# Substitutions in a minibinder against a DUF4180 protein

The target is a DUF4180 domain-containing protein from the Sinorhizobium/Ensifer group.

Target sequence: MEQLIEIANTRILQCADEGTPLRAAGDANDFLGDAWAHTADMLAIPVARLGPDFLDLSTRVAGEVFQKFVNYRMKCAIVGDISVALEGSKALRDFVRETNKGNALWFVRDFDELRIKLAGAA

Starting binder sequence: SESVEEIASEIIRKVLEAFLRRGVPLSMPTIEEKLKEEMEELSDDEIKEYMIDFFDIMAKIAKKQPPKIRKKLEKELEELKKEFEEEVGQ

Backbone model:
Amino acid sequence: MEQLIEIANTRILQCADEGTPLRAAGDANDFLGDAWAHTADMLAIPVARLGPDFLDLSTRVAGEVFQKFVNYRMKCAIVGDISVALEGSKALRDFVRETNKGNALWFVRDFDELRIKLAGAA
Amino acid sequence: SESVEEIASEIIRKVLEAFLRRGVPLSMPTIEEKLKEEMEELSDDEIKEYMIDFFDIMAKIAKKQPPKIRKKLEKELEELKKEFEEEVGQ
């Protein structure tokens, strides 16, 4: 179910839909371990793997998780439809807009968007 | 005496080799090089925090192995964690 793919010289671990949910910073270490076992430079984490508080920025879950990925130079893409969460939170909309301008952490709807962002970031 | 960075680099190498010996191949040269590059920018205290996470990540990999391999890896990780703590602590 998880699969290593390469796009624009980036080795991406496509994480499975089932597995350890990303509920807290400690859970990020499971994803880092999987990435290291596959020699991935980027994690593509499906929305189904996010814990219930992840997209609520006031919980600081996302911020702490992403800081850990940055500390280990692991790029990350959250893949899937988060439109309901975006409609409910201006803070999330602002965060997603700003982080998508960078090259380390992205929110994309699907792998086609990920492919486009990687081609442009290269 | 060795710096914290040098001690950490040696311990990382030993951990990755222990995993390889037990049939859990990580891309050892690439991972080792990435971790060494990251540590070049860190203070001694930051390297110590980095190593706490490193051991936790490796323990999570070990936990996914068959029970016999898991036990061996968990034992070796604990021994190497103690070695790191002894060499950097005093």
């Amino acid at each position: 179910m998880e699969q290593l793919i390469e796009i624009a010289n980036t080795r991406i671990l496509q994480c499975a839909d089932e597995g350890t949910p990303l509920r807290a910073a400690g859970d990020a270490n499971d994803f880092l371990g999987d990435a290291w076992a596959h020699t991935a430079d980027m994690l593509a984490i499906p929305v189904a793997r996010l814990g219930p508080d992840f997209l609520d920025l006031s919980t600081r879950v996302a911020g702490e998780v992403f800081q850990k990925f940055v500390n280990y130079r692991m790029k990350c893409a959250i893949v899937g439809d988060i439109s309901v969460a975006l409609e409910g939170s201006k803070a999330l909309r602002d965060f997603v807009r700003e982080t998508n301008k960078g090259n380390a952490l992205w929110f994309v709807r699907d792998f086609d968007e990920l492919r486009i962002k990687l081609a442009g970031a290269a | 005496s060795e710096s914290v960075e040098e001690i950490a680099s040696e311990i990382i190498r030993k951990v990755l080799e222990a995993f390889l010996r037990r049939g859990v191949p990580l891309s050892m040269p690439t991972i080792e090089e990435k971790l060494k590059e990251e540590m070049e920018e860190l203070s001694d205290d930051e390297i110590k925090e980095y190593m706490i996470d490193f051991f936790d990540i490796m323990a999570k990999i070990a936990k996914k192995q068959p029970p016999k391999i898991r036990k061996k890896l968990e034992k070796e990780l604990e021994e190497l964690k103690k070695e790191f703590e002894e060499e950097v602590g005093q």

All structures and outcomes here are computed predictions, and none is a laboratory measurement.

## 1. Y50→M/I57→W

How does the starting binder respond to Y50→M/I57→W, both in its helix 3?

This mutant is predicted to be deleterious. Originally, Y50 lies against target Y72 and shares a backbone hydrogen bond with it, while I57 nestles among target N29, L32, W36 and Y72. The mutant cannot be placed reliably, so its contacts are unknown. Losing an aromatic ring or crowding in a tryptophan could be responsible. The starting binder remains the current lead.

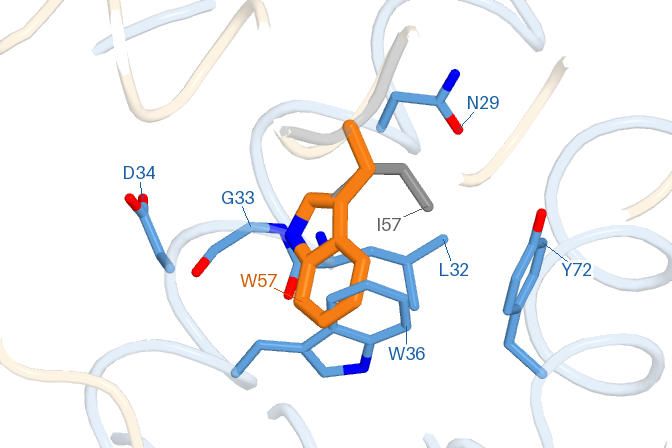
I57→W near target L32, W36 and Y72, with the mutant overlaid on the earlier pose (old side chain gray, new one orange, target residues blue). In every panel, a dashed line is a polar contact in that particular model; the text counts only contacts that most of the models share.

## 2. K60→H

What happens with K60→H, further along helix 3?

The prediction is strongly beneficial, and this mutant becomes the current lead. Like lysine, histidine rests against target N29 and D30, but it also hydrogen-bonds to D30. Elsewhere, binder L26 shifts from target A37 to W36, binder K34 meets target R73, and binder Y50 bonds to the backbone of target N71. These wider adjustments may matter as much as the local bond.

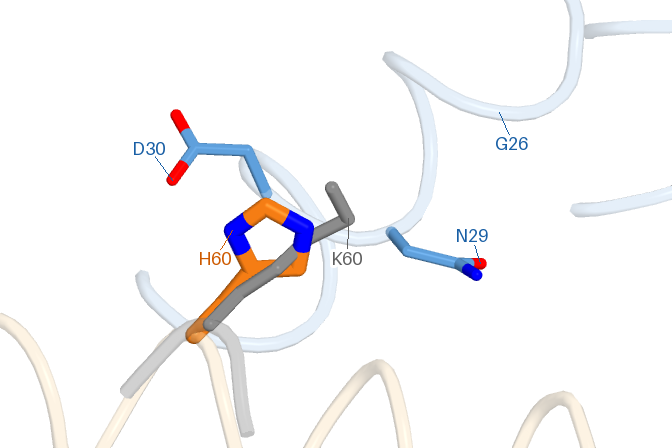
K60→H beside target G26, N29 and D30.

## 3. T30→K

What is the effect of T30→K in helix 2?

It is predicted to stabilize the complex and is carried forward. Threonine has no consistent partner, whereas the longer lysine touches target T39 and forms a salt bridge with D41, despite nearing the positive target R11. Binder P25 gains a backbone hydrogen bond to T39, and binder L26 leaves target W36. The contacts do not establish which change brings the gain.

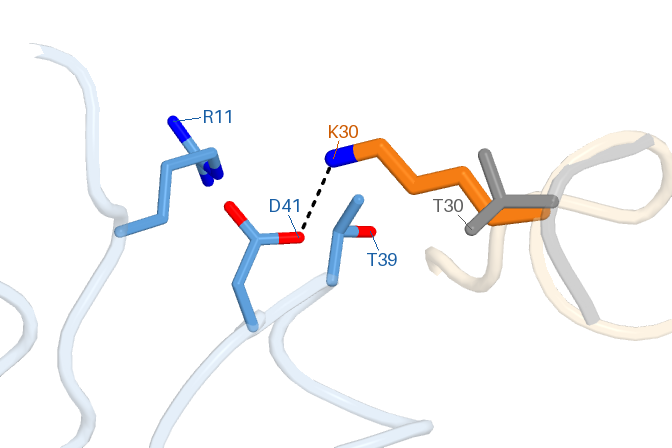
T30→K with target R11, T39 and D41.

## 4. I31→W/H60→K

How does I31→W/H60→K, spanning helices 2 and 3, compare with the current lead?

It is predicted to be strongly deleterious and is set aside. Binder W31 still meets target W36, and K60 replaces the hydrogen bond to target D30 with a salt bridge. However, binder P25 and K30 lose target T39, and binder K34 loses its bond to the target R73 backbone. A bulky indole might displace helix 2, though this mutant cannot separate the substitutions.

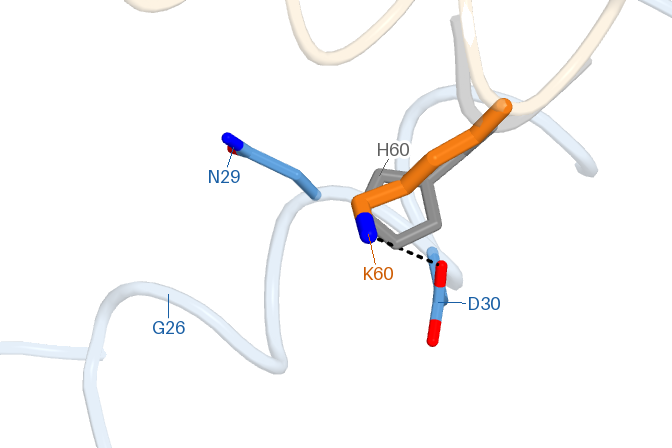
H60→K next to target G26, N29 and D30.

## 5. Y50→F

What follows from Y50→F, which removes a hydroxyl from helix 3?

A large destabilization of the complex is predicted, so tyrosine stays. Phenylalanine preserves the packing and backbone hydrogen bond with target Y72, but no longer touches target N71 or bonds to its backbone. Binder P25 and K30 also part from target T39. The hydroxyl probably anchors the ring to N71, something a purely nonpolar side chain cannot do.

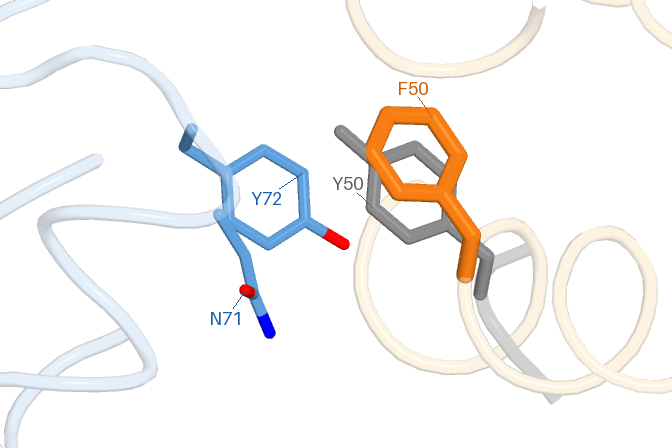
Y50→F alongside target N71 and Y72.

## 6. K34→L/F54→M

What comes of pairing K34→L in helix 2 with F54→M in helix 3?

The pair is predicted to be highly deleterious, leaving the current lead unchanged. Binder L34 touches target Y72 and R73 but lacks lysine's hydrogen bond to the R73 backbone. Binder F54 lies against target W36 and has a backbone hydrogen bond with Y72, while methionine only grazes Y72. Lost aromatic packing is a plausible cause, although neither substitution is tested alone.

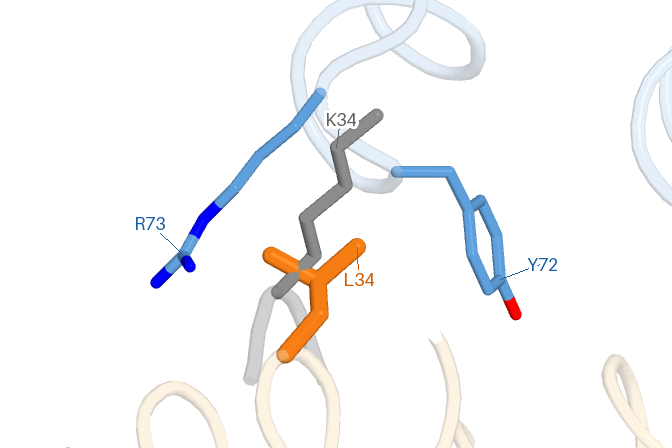
K34→L near target Y72 and R73.

## 7. S27→D/E41→M

How does the binder fare with S27→D in the loop before helix 2 and E41→M within that helix?

Together they are predicted to be beneficial, giving a new current lead. Binder D27 settles against target T39, which serine only brushes. M41 skims target R73, where glutamate has no lasting contact. Binder L26 regains target W36 and binder E38 lies against R73, while binder P25 and K30 lose interactions with T39 and binder E37 loses its salt bridge to R73. Better seating of the loop and helix may explain the gain, but neither substitution can be credited separately.

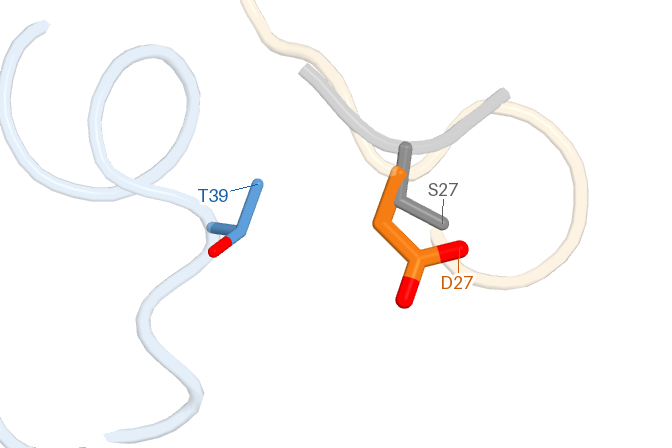
S27→D beside target T39.

## 8. K34→A

What does shortening a helix 2 side chain with K34→A do?

The predicted effect is neutral, and the current lead keeps lysine. Alanine still touches target R73 without bonding to its backbone, and binder E37 recovers a salt bridge with R73. The lysine's bond thus looks dispensable. This shifts suspicion in mutant 6 toward F54→M, though leucine at position 34 could carry its own cost.

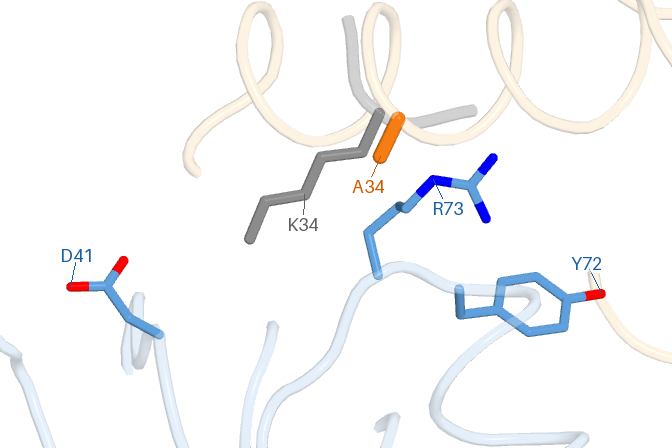
K34→A with target D41, Y72 and R73.

## 9. I57→L

What results from exchanging isomers with I57→L in helix 3?

It is predicted to destabilize the complex severely and is not retained. Leucine touches the same target residues as isoleucine: N29, L32, W36 and Y72. Yet binder Y50 loses its packing and backbone bond with Y72, and binder E38 loses packing against target R73, although binder D53 gains a hydrogen bond to Y72. Leucine's different branching probably disturbs how neighboring residues sit, suggesting that shape matters here beyond hydrophobicity.

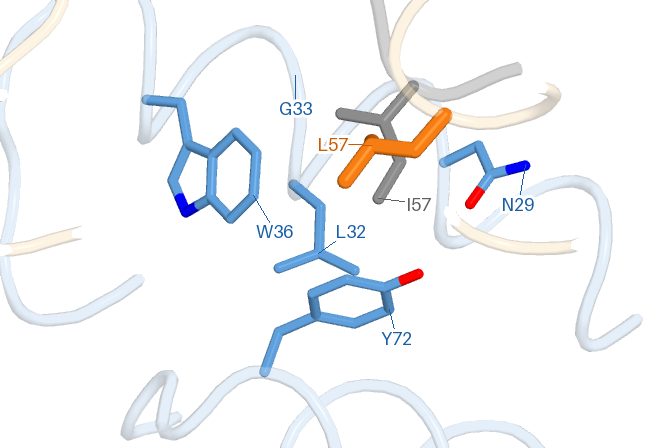
I57→L among target N29, L32, G33, W36 and Y72.

## 10. E37→D/I57→F

What is the outcome of E37→D in helix 2 combined with I57→F in helix 3?

The prediction is markedly deleterious, so the current lead stands. The shorter binder D37 gives up a marginal contact with target R73. F57 keeps isoleucine's partners and adds target G33, but binder L26 leaves target W36 and binder K34 leaves R73. An oversized ring at position 57 would fit the earlier results there, though its effect is not isolated.

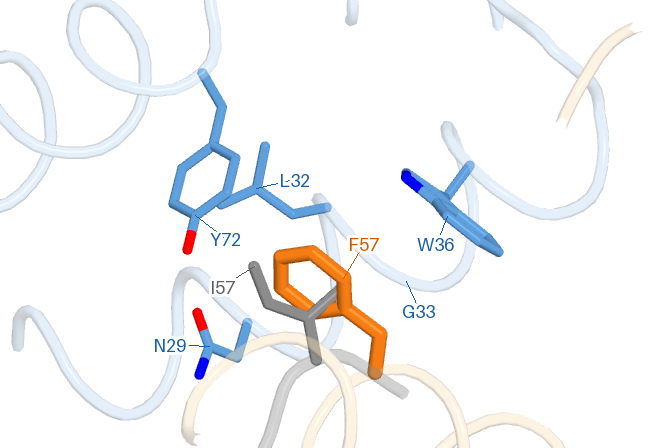
I57→F among target N29, L32, G33, W36 and Y72.

## 11. L26→Y/H60→N

How does L26→Y/H60→N, in the loop and helix 3, affect the binder?

This mutant is predicted to be deleterious and is dropped. Leucine sits against target W36, whereas the larger tyrosine only brushes W36 and T39. Binder N60 still touches target D30 but loses histidine's hydrogen bond to it and the contact with N29. Both sites appear to fit more loosely, and either could account for the decline.

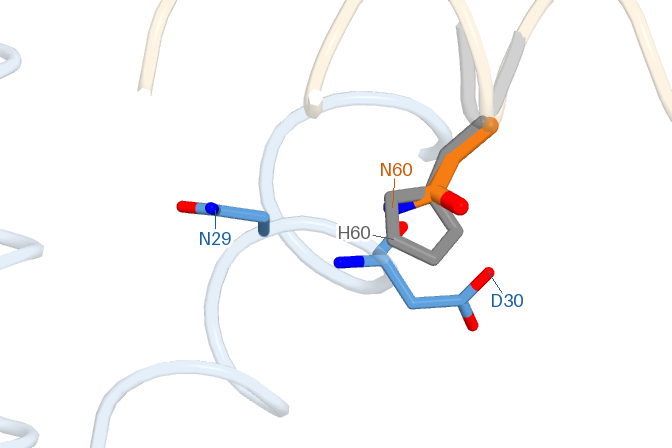
H60→N beside target N29 and D30.

## 12. K30→V

What happens when K30→V removes a charge from helix 2?

The substitution is predicted to be neutral, and lysine is retained. Valine loses the salt bridge with target D41 and finds no regular partner. The bridge therefore seems to add little in the current lead, perhaps because water competes for such charged groups. It may not be the whole explanation for mutant 3 either.

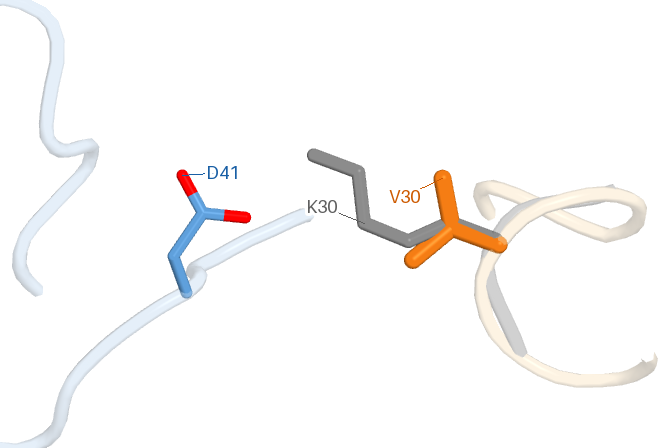
K30→V near target D41.

## 13. E37→R

What does a charge reversal in helix 2, E37→R, bring?

Complex stability is predicted to stay about the same, so the current lead is unchanged. Both glutamate and arginine make only glancing contact with target R73, although binder E38 loses its packing there in the mutant. Tolerance of either charge suggests a peripheral position and makes I57→F the likelier problem in mutant 10.

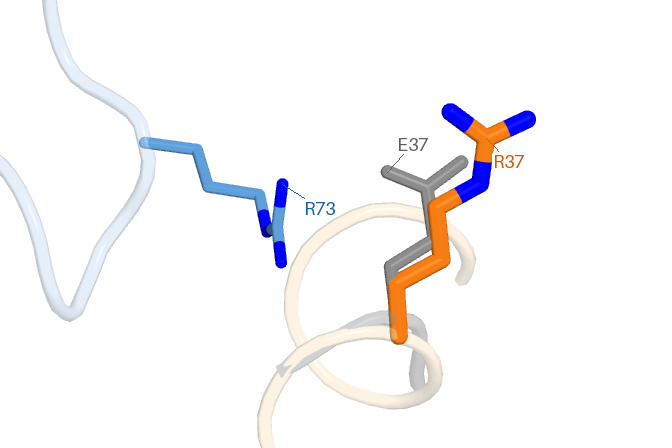
E37→R next to target R73.

## 14. H60→K

How does H60→K alone in helix 3 compare with the current lead?

It is predicted to be neutral, and histidine stays. Lysine keeps the contacts with target N29 and D30 but lacks the hydrogen bond to D30. The large advantage of histidine in mutant 2 thus seems to depend on the surrounding sequence, and the contacts do not explain why. The result also points toward I31→W in mutant 4, although that mutant has a different background.

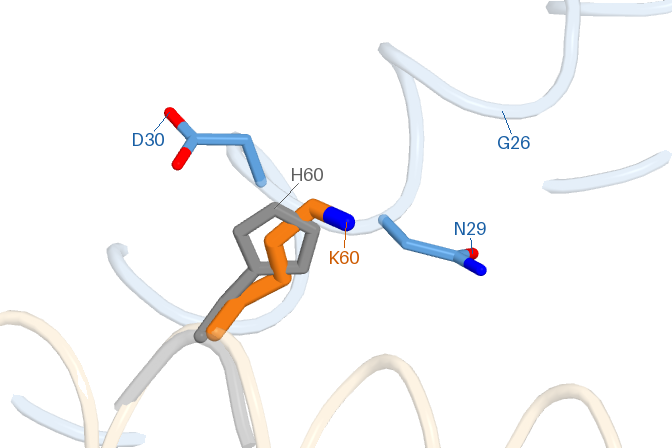
H60→K beside target G26, N29 and D30.

## 15. L35→F

What is the consequence of L35→F in helix 2?

The complex is predicted to be greatly destabilized, and the substitution is discarded. Phenylalanine touches target W36 and Y72, just as leucine does. However, binder K34 loses its bond to the target R73 backbone, and binder E38 loses packing against target N71 and R73. The larger ring may push helix 2 out of position, at a cost that new polar contacts from binder E37 and D53 do not offset.

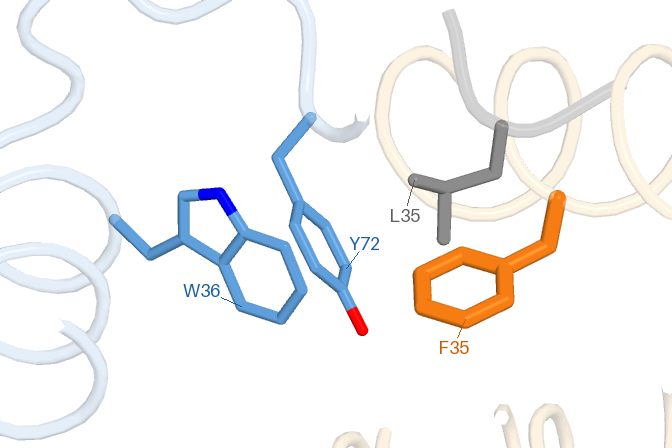
L35→F against target W36 and Y72.

## 16. P25→R

What does P25→R do in the loop before helix 2?

A neutral effect is predicted, and proline is kept. It lightly touches target W36, A37, H38 and T39, and arginine does likewise except for H38. Binder E37 gains a salt bridge with target R73 as binder E38 loses packing there. Such faint loop contacts probably place few demands on the side chain.

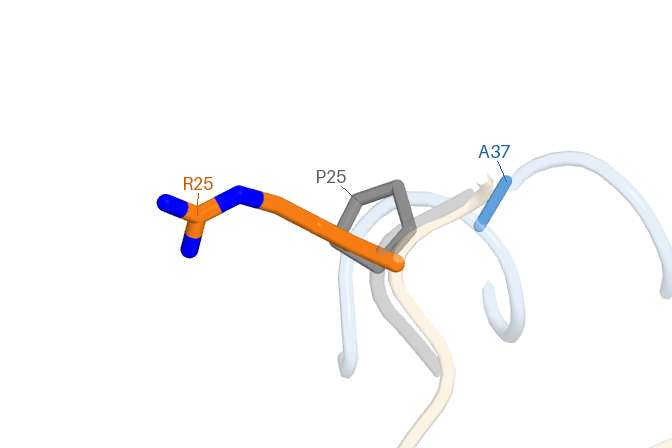
P25→R near target A37.

## What the target wants from a binder

The best design overall is mutant 7, which carries S27→D/T30→K/E41→M/K60→H. It has a confidently modelled interface and is predicted to be strongly stabilized relative to the starting complex.

Final binder sequence: SESVEEIASEIIRKVLEAFLRRGVPLDMPKIEEKLKEEMEMLSDDEIKEYMIDFFDIMAHIAKKQPPKIRKKLEKELEELKKEFEEEVGQ

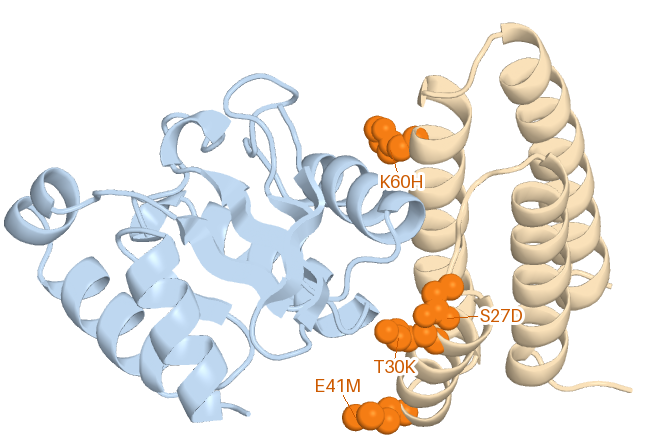
The final complex, with the target pale blue, the binder pale orange and side chains that differ from the start as orange spheres.

The predictions favor a closely fitted hydrophobic patch around target W36 and Y72, formed by binder L26, I31, L35, F54, I57, M58 and I61. The clearest preferences are leucine at 35, isoleucine at 57, and tyrosine at 50, whose hydroxyl can reach the target N71 backbone. Keeping L26, I31 and F54 is also favored, though that evidence comes from paired substitutions.

Polar partners surround this patch in the model: binder E38 meets target R73, D53 meets K68, D56 meets N29, and K64 meets D30 and D34. None of these binder residues is varied, so their importance is untested. Histidine or lysine suits binder position 60, and D27 with M41 is favored as a pair. Binder positions 25, 30, 34 and 37 each tolerate a very different side chain.

The predictions argue against enlarging or reshaping the central hydrophobic side chains and against removing the Y50 hydroxyl. Even a substitution that keeps its own contacts can disturb those of its neighbors.